Target, a cupin domain-containing protein from Actinomycetes (possibly one domain of it): MDLGVWEMTEGGMYDTEADEVFVVLSGRATVQFLSPGGSVESVQELGPHTLMRLTAGTRTRWDVTQTLRKIYLTAPGG

Starting antibody Fv: VH: QVQLVQSGAELKKPGASVKLSCKASGYTFTDFMISWVKQATGQGLEWIGEIDIVTGLTYYNEKFKGRATLTADKSTSTAYMELRSLRSEDSAVYFCARLYNGTRFDIWGTGTTVTVSS VL: DIQMTQSPSSLSASVGDRVTITCKASDHIRGDLAWYQQKPGQAPRLLISGASTRATGVPSRFSGSGTGKDYTLTISSLQPEDFATYYCQQLRYLPLTFGGGTKVEIK

Predicted complex (target, then binder):
């Protein structure tokens, strides 16, 4: 199990996720979960104390409106 | 068979607005985002923004924010870009493009030439 | 914003030459890079996505490579139809940004 801290300043990013659980320490963002073609299937709001799971292979778009810091846990070899 | 067909050339005066259309065919319009790209004569490519067809969510290049508006009409499978307060530097070819899963522009529109002159 | 620095801005080459075009990102983009070909008066055409994956119908003489910040498009044996302008694009950070282009001309 790998533990880390991740930070992103204001802006947008596309990412392909690993299996991950995280808790937000500070900041504000949304995460958009994308369909196979890339349309938005759901949107999750992120703020301090948000606990969330990400599934490996999921394509996401992050829109950070206040610098986001999160503590994350990932499976080893994952 | 998959294609994006754009509206015809536009001649505008400074200060005017233009609304460009991009009609999709041959695929399910709501499955993919649409982006818009500017290419001024003899220049490179500049991304304007993108729109998710289902939700209407947009993201704009800050350079165009406040002047560009992206919309889509699901019933006609058509994406639109409106550019307001036109200036001479807005003279360019404007492309729409299908954004495949956030990884590539796999289908490009035919392009619309906008000329802004006094 | 991520700057994409593309080199060279132009080059002259003969049919049969091996051509190499480079693209450097101002920050790590983790392979989220595409290459496009554009001929005069036409829309760009996708060649490569994911830094190295050839799009359907693209000849095998086109190949892409790179990781991190540094990416390369190679044309192993230049053909007459390959004289065009080539652009890289990063698709990791918004705004999406393109390199300045490389015009490949006949020598």
């Amino acid at each position: 199990m790998d533990l880390g801290v991740w930070e992103m300043t204001e802006g947008g990013m596309y990412d392909t996720e690993a299996d991950e659980v995280f808790v937000v320490l500070s900041g504000r963002a949304t995460v958009q979960f994308l369909s196979p073609g890339g349309s938005v299937e759901s949107v999750q709001e992120l703020g301090p104390h948000t606990l969330m799971r990400l599934t490996a292979g999921t394509r996401t778009r992050w829109d950070v409106t206040q610098t986001l810091r999160k503590i994350y846990l990932t499976a080893p070899g994952g | 068979q998959v294609q994006l067909v754009q509206s015809g050339a536009e001649l505008k005066k400074p200060g005017a607005s233009v609304k460009l259309s991009c009609k999709a065919s041959g695929y399910t319009f709501t499955d993919f985002m649409i982006s818009w790209v500017k290419q001024a004569t003899g220049q490179g490519l500049e991304w304007i923004g993108e729109i998710d067809i289902v939700t209407g969510l947009t993201y704009y290049n800050e350079k165009f924010k406040g002047r560009a508006t992206l919309t889509a009409d699901k019933s006609t499978s058509t994406a639109y870009m409106e550019l307001r307060s036109l200036r001479s530097e807005d003279s360019a070819v404007y492309f729409c493009a299908r954004l495949y899963n956030g990884t590539r522009f796999d289908i490009w529109g035919t392009g619309t030439t906008v000329t802004v002159s006094s | 914003d991520i700057q994409m620095t593309q080199s060279p801005s132009s080059l002259s080459a003969s049919v049969g030459d091996r051509v190499t075009i480079t693209c450097k990102a101002s920050d790590h983009i983790r392979g989220d890079l595409a290459w496009y070909q554009q001929k005069p008066g036409q829309a760009p055409r996708l060649l490569i996505s994911g830094a190295s994956t050839r799009a359907t119908g693209v000849p095998s003489r086109f190949s892409g490579s790179g990781t991190g910040k540094d990416y390369t498009l190679t044309i192993s044996s230049l053909q007459p139809e390959d004289f065009a302008t080539y652009y890289c694009q990063q698709l990791r950070y918004l705004p999406l940004t393109f390199g300045g282009g490389t015009k490949v001309e006949i020598k």

The site spans target strands bearing Gly12 to Asp15, Gln32, Arg59, Arg61 and Asp63, plus the loop from Ser35 to Val40. Numbering is sequential along each chain. Binder residues are marked heavy-chain or light-chain, and unmarked residues are the target's. Each variant is built on and compared with the best design so far, the incumbent. All structures and outcomes are computed, and none is confirmed by experiment.

What do heavy-chain L99Q and light-chain L91K do? Both leucines graze Tyr14, and the heavy-chain one also brushes Gly37.

Result: Predicted affinity is essentially unchanged, and the starting design remains the incumbent. The glutamine hydrogen-bonds to Tyr14, while the lysine only grazes it. The new bond may merely repay the cost of taking polar groups out of water.

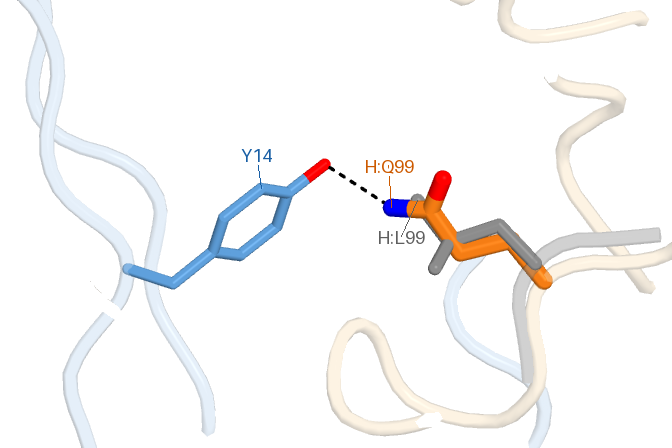
Heavy-chain L99Q beside Tyr14, with the old side chain gray, the new one orange and the target blue. Only one of the repeated predictions is pictured each time, with dashes for its possible hydrogen bonds; a bond that most other predictions lack is treated as absent in the text.

How does heavy-chain D31T fare with light-chain R92N? The aspartate's backbone bonds to that of Ser39. The arginine lies against Met13, pairs backbones with Tyr14 and forms a salt bridge with Asp15.

Result: Predicted affinity decreases. Both backbone pairings survive, the threonine meets Gly37, the asparagine adds a bond to Tyr14's backbone, and light-chain Asp32 bridges to Arg59. These gains apparently cannot replace the arginine's contacts with Met13 and Asp15.

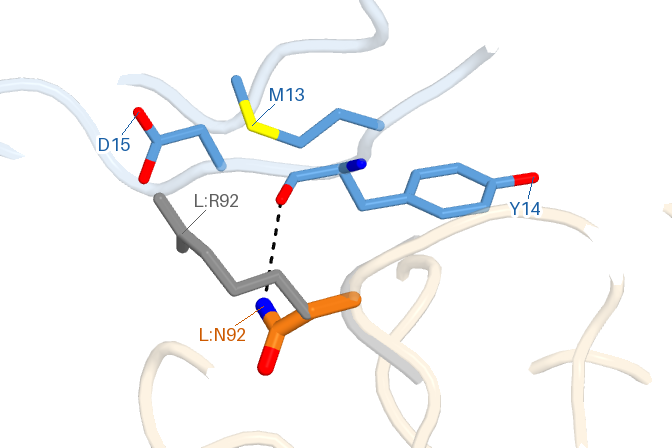
Light-chain R92N with Met13, Tyr14 and Asp15.

What follows from heavy-chain E50V/Y59E and light-chain L94T? The glutamate hydrogen-bonds to Tyr14 and pairs with Arg61, and the tyrosine contacts Gly12 and Asp63. The leucine bonds backbone to backbone with Gly12 and rests against Tyr14 and Arg61.

Result: This variant is expected to be a far weaker binder. It cannot be placed reliably on the target. Losing a salt bridge and nearby packing together is a plausible cause.

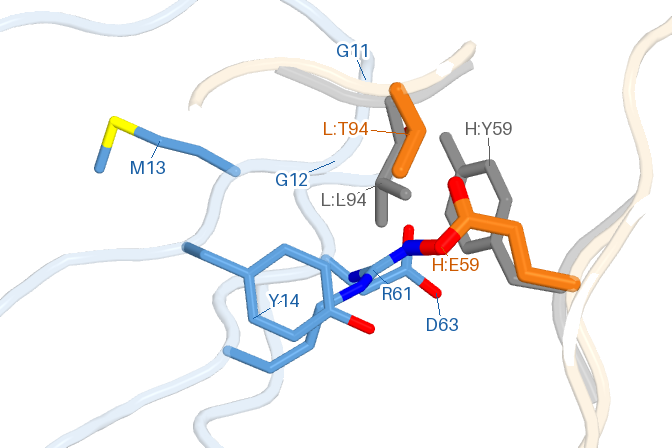
Light-chain L94T and heavy-chain Y59E near Gly12, Tyr14, Arg61 and Asp63.

What about heavy-chain G102A with light-chain R92Y? The glycine's backbone bonds to Arg59, and the arginine engages Met13, Tyr14 and Asp15.

Result: The pair is predicted to weaken binding. The backbone bonds persist, both new side chains touch Tyr14, and light-chain Asp32 pairs with Arg59. The tyrosine reaches Asp15 but has no charge to offer it, again suggesting that the salt bridge matters.

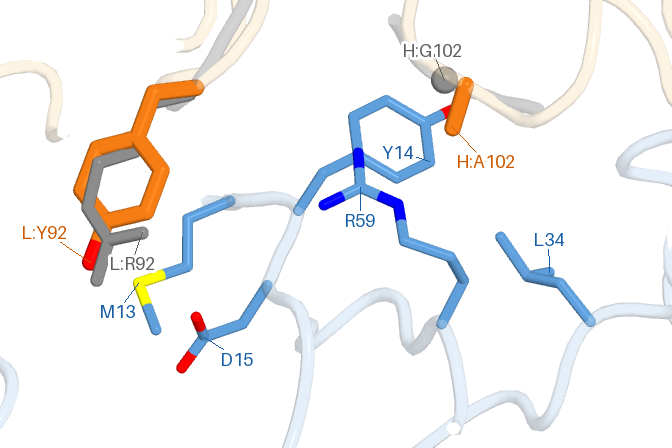
Light-chain R92Y and heavy-chain G102A with Met13, Tyr14, Asp15 and Arg59.

What happens with heavy-chain L57V and light-chain R92P/L94M? Heavy-chain Leu57 leans on Val40, while the two light-chain residues hold the backbones of Tyr14 and Gly12.

Result: Predicted affinity decreases sharply, and no dependable binding geometry emerges. Proline lacks an amide hydrogen and restricts the backbone, so it may disrupt the strand pairing besides removing the Asp15 salt bridge, though its effect is not isolated.

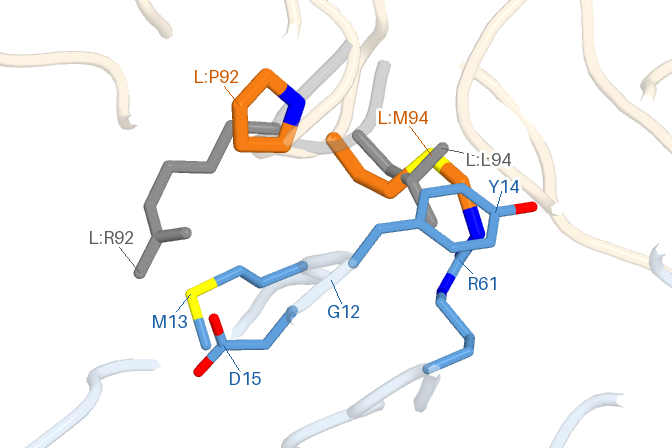
Light-chain R92P/L94M along Gly12 to Asp15, with Arg61.

How does heavy-chain D52R/T58L/G102P compare? The aspartate contacts Ser39 and bonds to Val40's backbone, the threonine skims Arg61, and the glycine bonds to Arg59.

Result: The trio is predicted to diminish binding greatly. The arginine bonds to Gln32 instead of Val40, the leucine makes no lasting contact, and the proline keeps the Arg59 bond. Heavy-chain Thr55 leaves Val40 and heavy-chain Tyr59 leaves Asp63, so the long arginine may be crowding the interface.

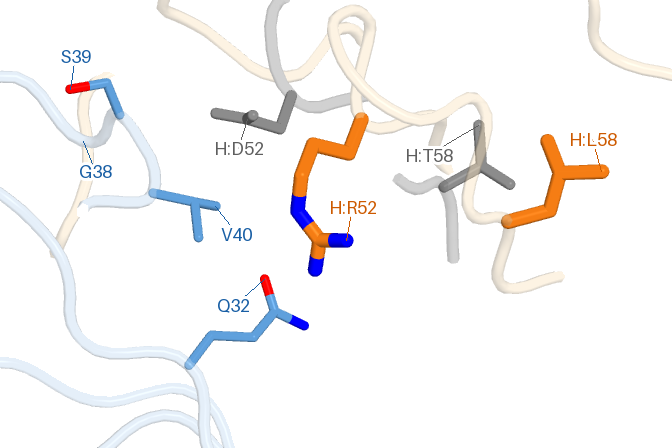
Heavy-chain D52R/T58L near Gln32, Gly38, Ser39 and Val40.

What comes of heavy-chain Y59K with light-chain L94H? Both original residues bond to Gly12's backbone, with the tyrosine also covering Asp63 and the leucine Tyr14 and Arg61.

Result: A much weaker binder is expected, and its position is uncertain. Glycine leaves a flat surface that probably suits the original ring and leucine, and lysine may also be repelled by Arg61.

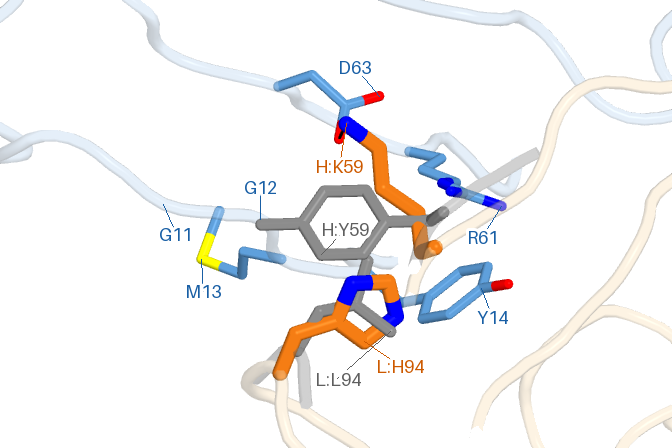
Light-chain L94H and heavy-chain Y59K around Gly12, Tyr14, Arg61 and Asp63.

What does heavy-chain D52F/L99Y do? The aspartate holds Ser39 and Val40, and the leucine lightly touches Tyr14 and Gly37.

Result: These mutations are predicted to weaken binding. The phenylalanine meets Val40 without a hydrogen bond, and the tyrosine meets Tyr14. Despite new contacts elsewhere with Pro36 and Arg59, heavy-chain Thr55 loses Val40 and heavy-chain Asn101 loses its Gly37 bond. Added bulk seems to unseat the target loop.

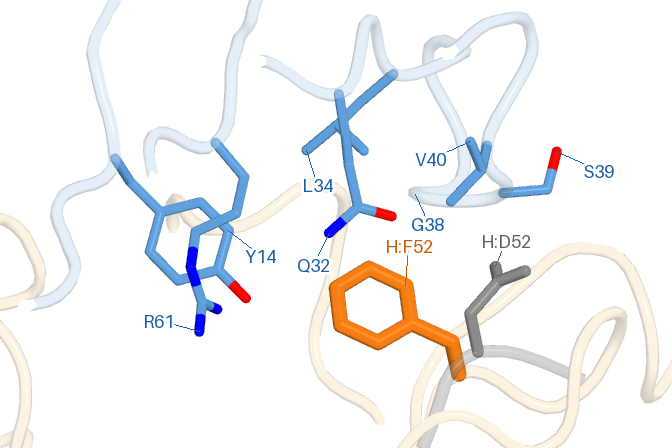
Heavy-chain D52F with Tyr14, Gln32, Ser39 and Val40.

And heavy-chain V54S with light-chain D32S? The valine has no consistent target contact, and the aspartate just brushes Tyr14.

Result: Predicted affinity increases, and this variant becomes the incumbent. Heavy-chain Ser54 lightly touches Ser39 and Val40, while light-chain Ser32 has no stable partner. A small polar group may suit the loop's edge, but these faint contacts neither explain the gain nor show which mutation supplies it.

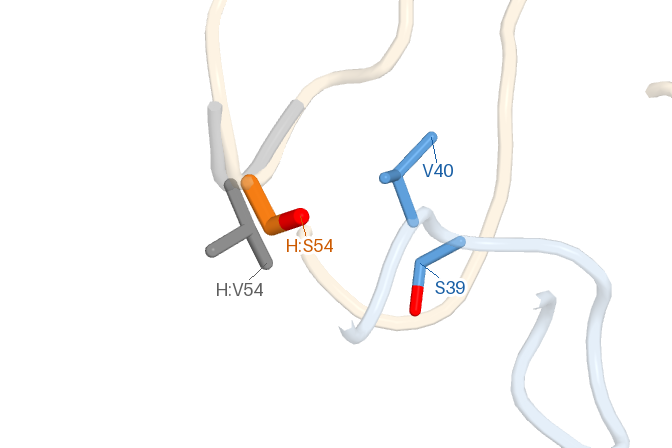
Heavy-chain V54S beside Ser39 and Val40.

Where does heavy-chain E50R/S54T/Y100S lead? The glutamate engages Tyr14 and Arg61, the serine skims Ser39 and Val40, and the tyrosine grazes Pro36 and Gly37.

Result: Predicted affinity decreases steeply, with no trustworthy model of the complex. The charge reversal is the likeliest cause, since it would set an arginine against Arg61.

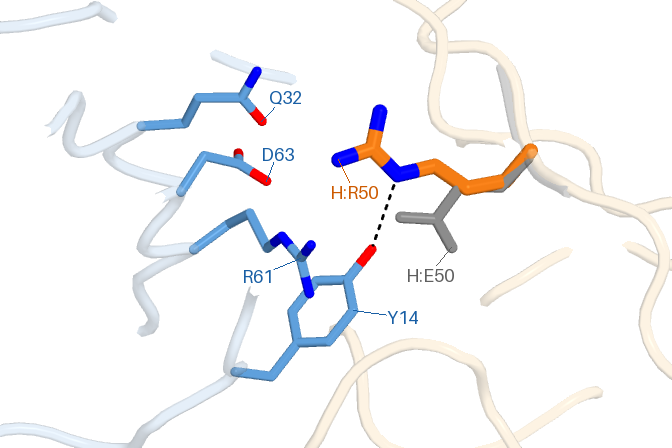
Heavy-chain E50R among Tyr14, Gln32, Arg61 and Asp63.

How about heavy-chain D31T/D52H/N101F? The aspartates bond to the backbones of Ser39 and Val40 respectively, and the asparagine's backbone bonds to Gly37 and Arg59.

Result: The set is predicted to weaken binding severely. The threonine keeps Ser39, the histidine turns to Gln32, and the phenylalanine spreads over Leu34 to Pro36 and Arg59. Hydrogen bonds to Val40 and Gly37 vanish, as does that from heavy-chain Tyr59 to Gly12. Extra packing appears a poor substitute for them.

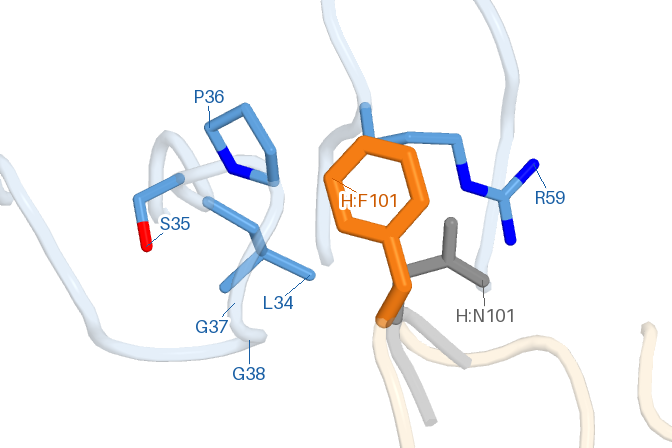
Heavy-chain N101F with Leu34 to Gly38 and Arg59.

What is the effect of light-chain L91F/Y93F? The leucine scarcely reaches Tyr14, and the tyrosine lies against Met13.

Result: The variant is expected to be a far weaker binder and finds no reliable placement. A ring in place of the leucine might distort the binder loop that follows the target strand, but the lost hydroxyl could matter too.

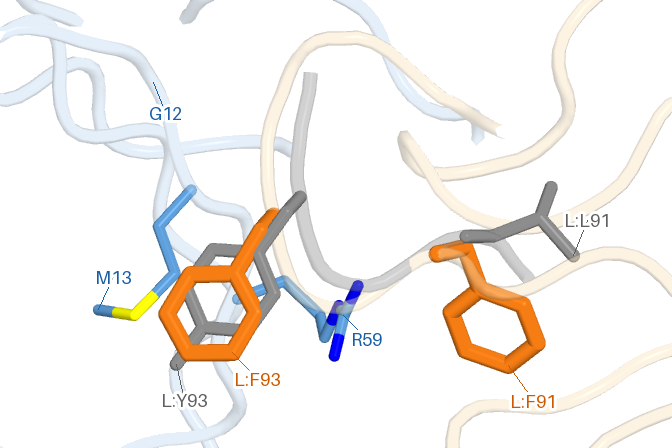
Light-chain L91F/Y93F with Gly12, Met13 and Arg59.

What if heavy-chain N101T joins light-chain L94H? The asparagine links Gly37 and Arg59 through its backbone, and the leucine sits among Gly12, Tyr14 and Arg61.

Result: Predicted affinity decreases greatly, leaving the contacts uncertain. Each variant replacing light-chain Leu94 has fared this way, which suggests that its hydrophobic fit matters, although it is never changed alone.

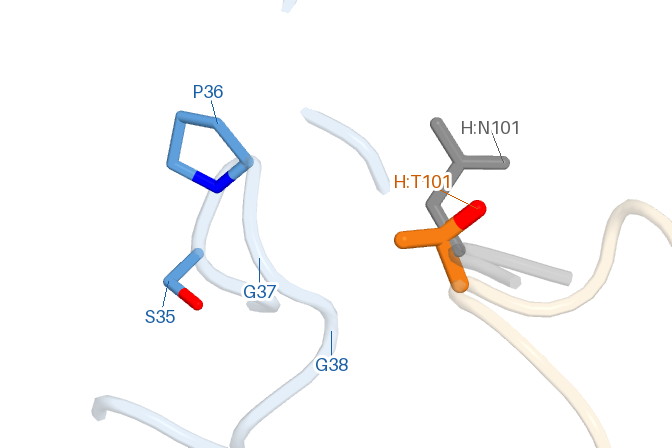
Heavy-chain N101T beside Ser35 to Gly38.

How does heavy-chain S54I/L57V perform? The serine brushes Ser39 and Val40, and in this incumbent the leucine rests on Gln32.

Result: The pair is predicted to diminish binding. The isoleucine gains no firmer contact, and the shorter valine only skims Gln32 and Arg61. Lost reach, the missing serine hydroxyl or both could be responsible.

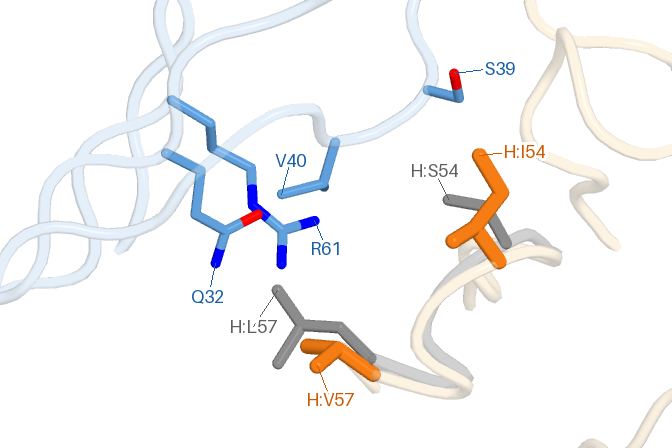
Heavy-chain S54I/L57V near Gln32, Ser39, Val40 and Arg61.

What does light-chain L91I/Y93H bring? The leucine has marginal contact with Tyr14, and the tyrosine covers Met13.

Result: A large decrease in predicted affinity follows. The isoleucine still grazes Tyr14 and the histidine still covers Met13, so the contacts do not explain the loss.

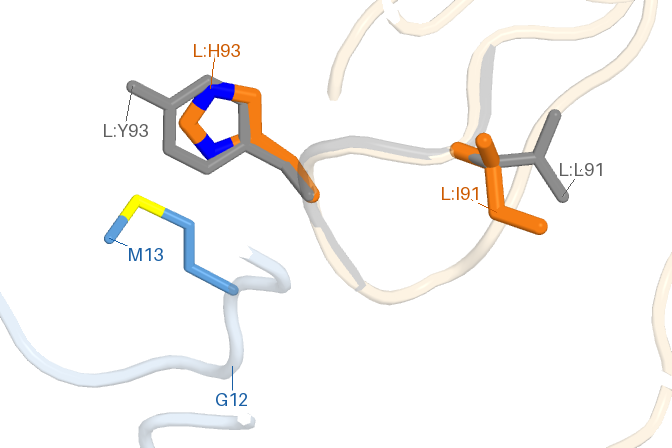
Light-chain L91I/Y93H with Gly12 and Met13.

What happens under heavy-chain S54I/G102V and light-chain L91V? The serine skims Ser39 and Val40, the glycine bonds to Arg59, and the leucine brushes Tyr14.

Result: The combination is predicted to weaken binding markedly. Heavy-chain Val102 meets Tyr14, Leu34 and Gly38 but drops the Arg59 bond, while the other new residues make little contact. Heavy-chain Tyr59 shifts from Gly12 to Arg61, and heavy-chain Glu50 loses its packing against Tyr14. A branched residue replacing glycine may wedge the partners out of alignment.

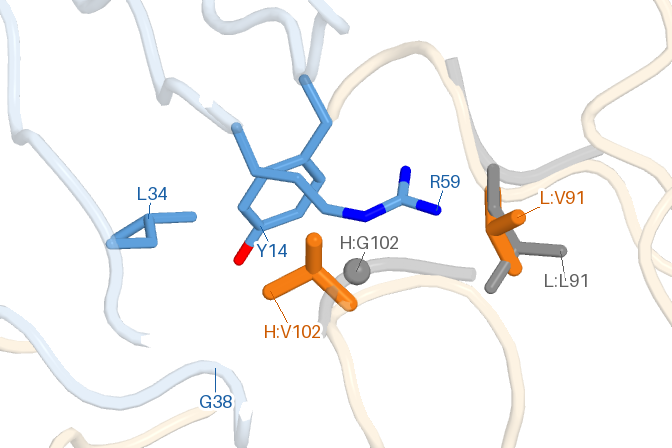
Heavy-chain G102V and light-chain L91V with Tyr14, Leu34, Gly38 and Arg59.

How do heavy-chain T103E/F105L and light-chain R30K fare? The threonine just reaches Arg59, the phenylalanine has no regular target contact, and the arginine now only grazes Asp15.

Result: They are predicted to boost binding, giving a new incumbent. The glutamate forms a salt bridge with Arg59 and the lysine one with Asp15, while the leucine stays off the target. Nearby residues gain packing against Met13, Arg59 and Arg61, though heavy-chain Tyr59 leaves Asp63. Matching charges probably helps, but no single mutation can be credited.

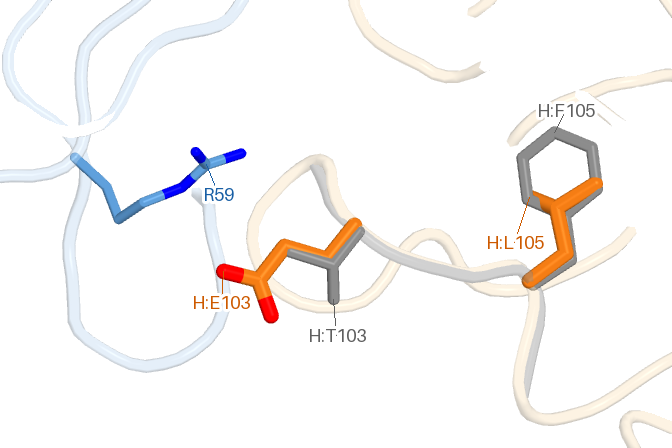
Heavy-chain T103E/F105L with Arg59.

The best design carries heavy-chain V54S/T103E/F105L and light-chain R30K/D32S. It is expected to be a much stronger binder than the start, and in its confidently modelled interface heavy-chain Ser54 also hydrogen-bonds to Val40's backbone.

Final design: VH: QVQLVQSGAELKKPGASVKLSCKASGYTFTDFMISWVKQATGQGLEWIGEIDISTGLTYYNEKFKGRATLTADKSTSTAYMELRSLRSEDSAVYFCARLYNGERLDIWGTGTTVTVSS VL: DIQMTQSPSSLSASVGDRVTITCKASDHIKGSLAWYQQKPGQAPRLLISGASTRATGVPSRFSGSGTGKDYTLTISSLQPEDFATYYCQQLRYLPLTFGGGTKVEIK

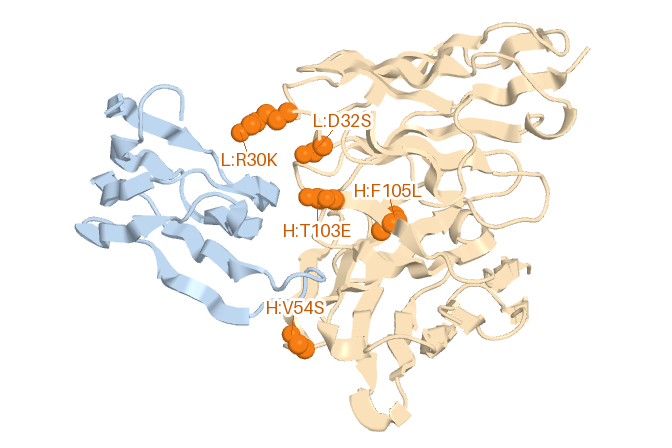
The whole final complex, with the target pale blue, the binder pale orange and side chains that differ from the start as orange spheres.

The predictions favor a binder that complements the target's charges: heavy-chain Glu50 at Arg61, heavy-chain Glu103 at Arg59, and light-chain Lys30 and Arg92 at Asp15. Along Gly12 to Tyr14, they favor backbone pairing supported by aromatic and hydrophobic packing from light-chain Tyr93, light-chain Leu94 and heavy-chain Tyr59. At the target loop, they prefer compact polar residues, namely heavy-chain Asp31, Asp52, Ser54 and Asn101, with heavy-chain Gly102 bonding to Arg59 close by.

Because the mutations come in groups, the cautions are inferences. The predictions argue against bulk at heavy-chain positions 52 and 102, removing the charge at heavy-chain 50 or light-chain 92, replacing light-chain Tyr93 or Leu94, and trading hydrogen bonds to the target's backbone for more packing.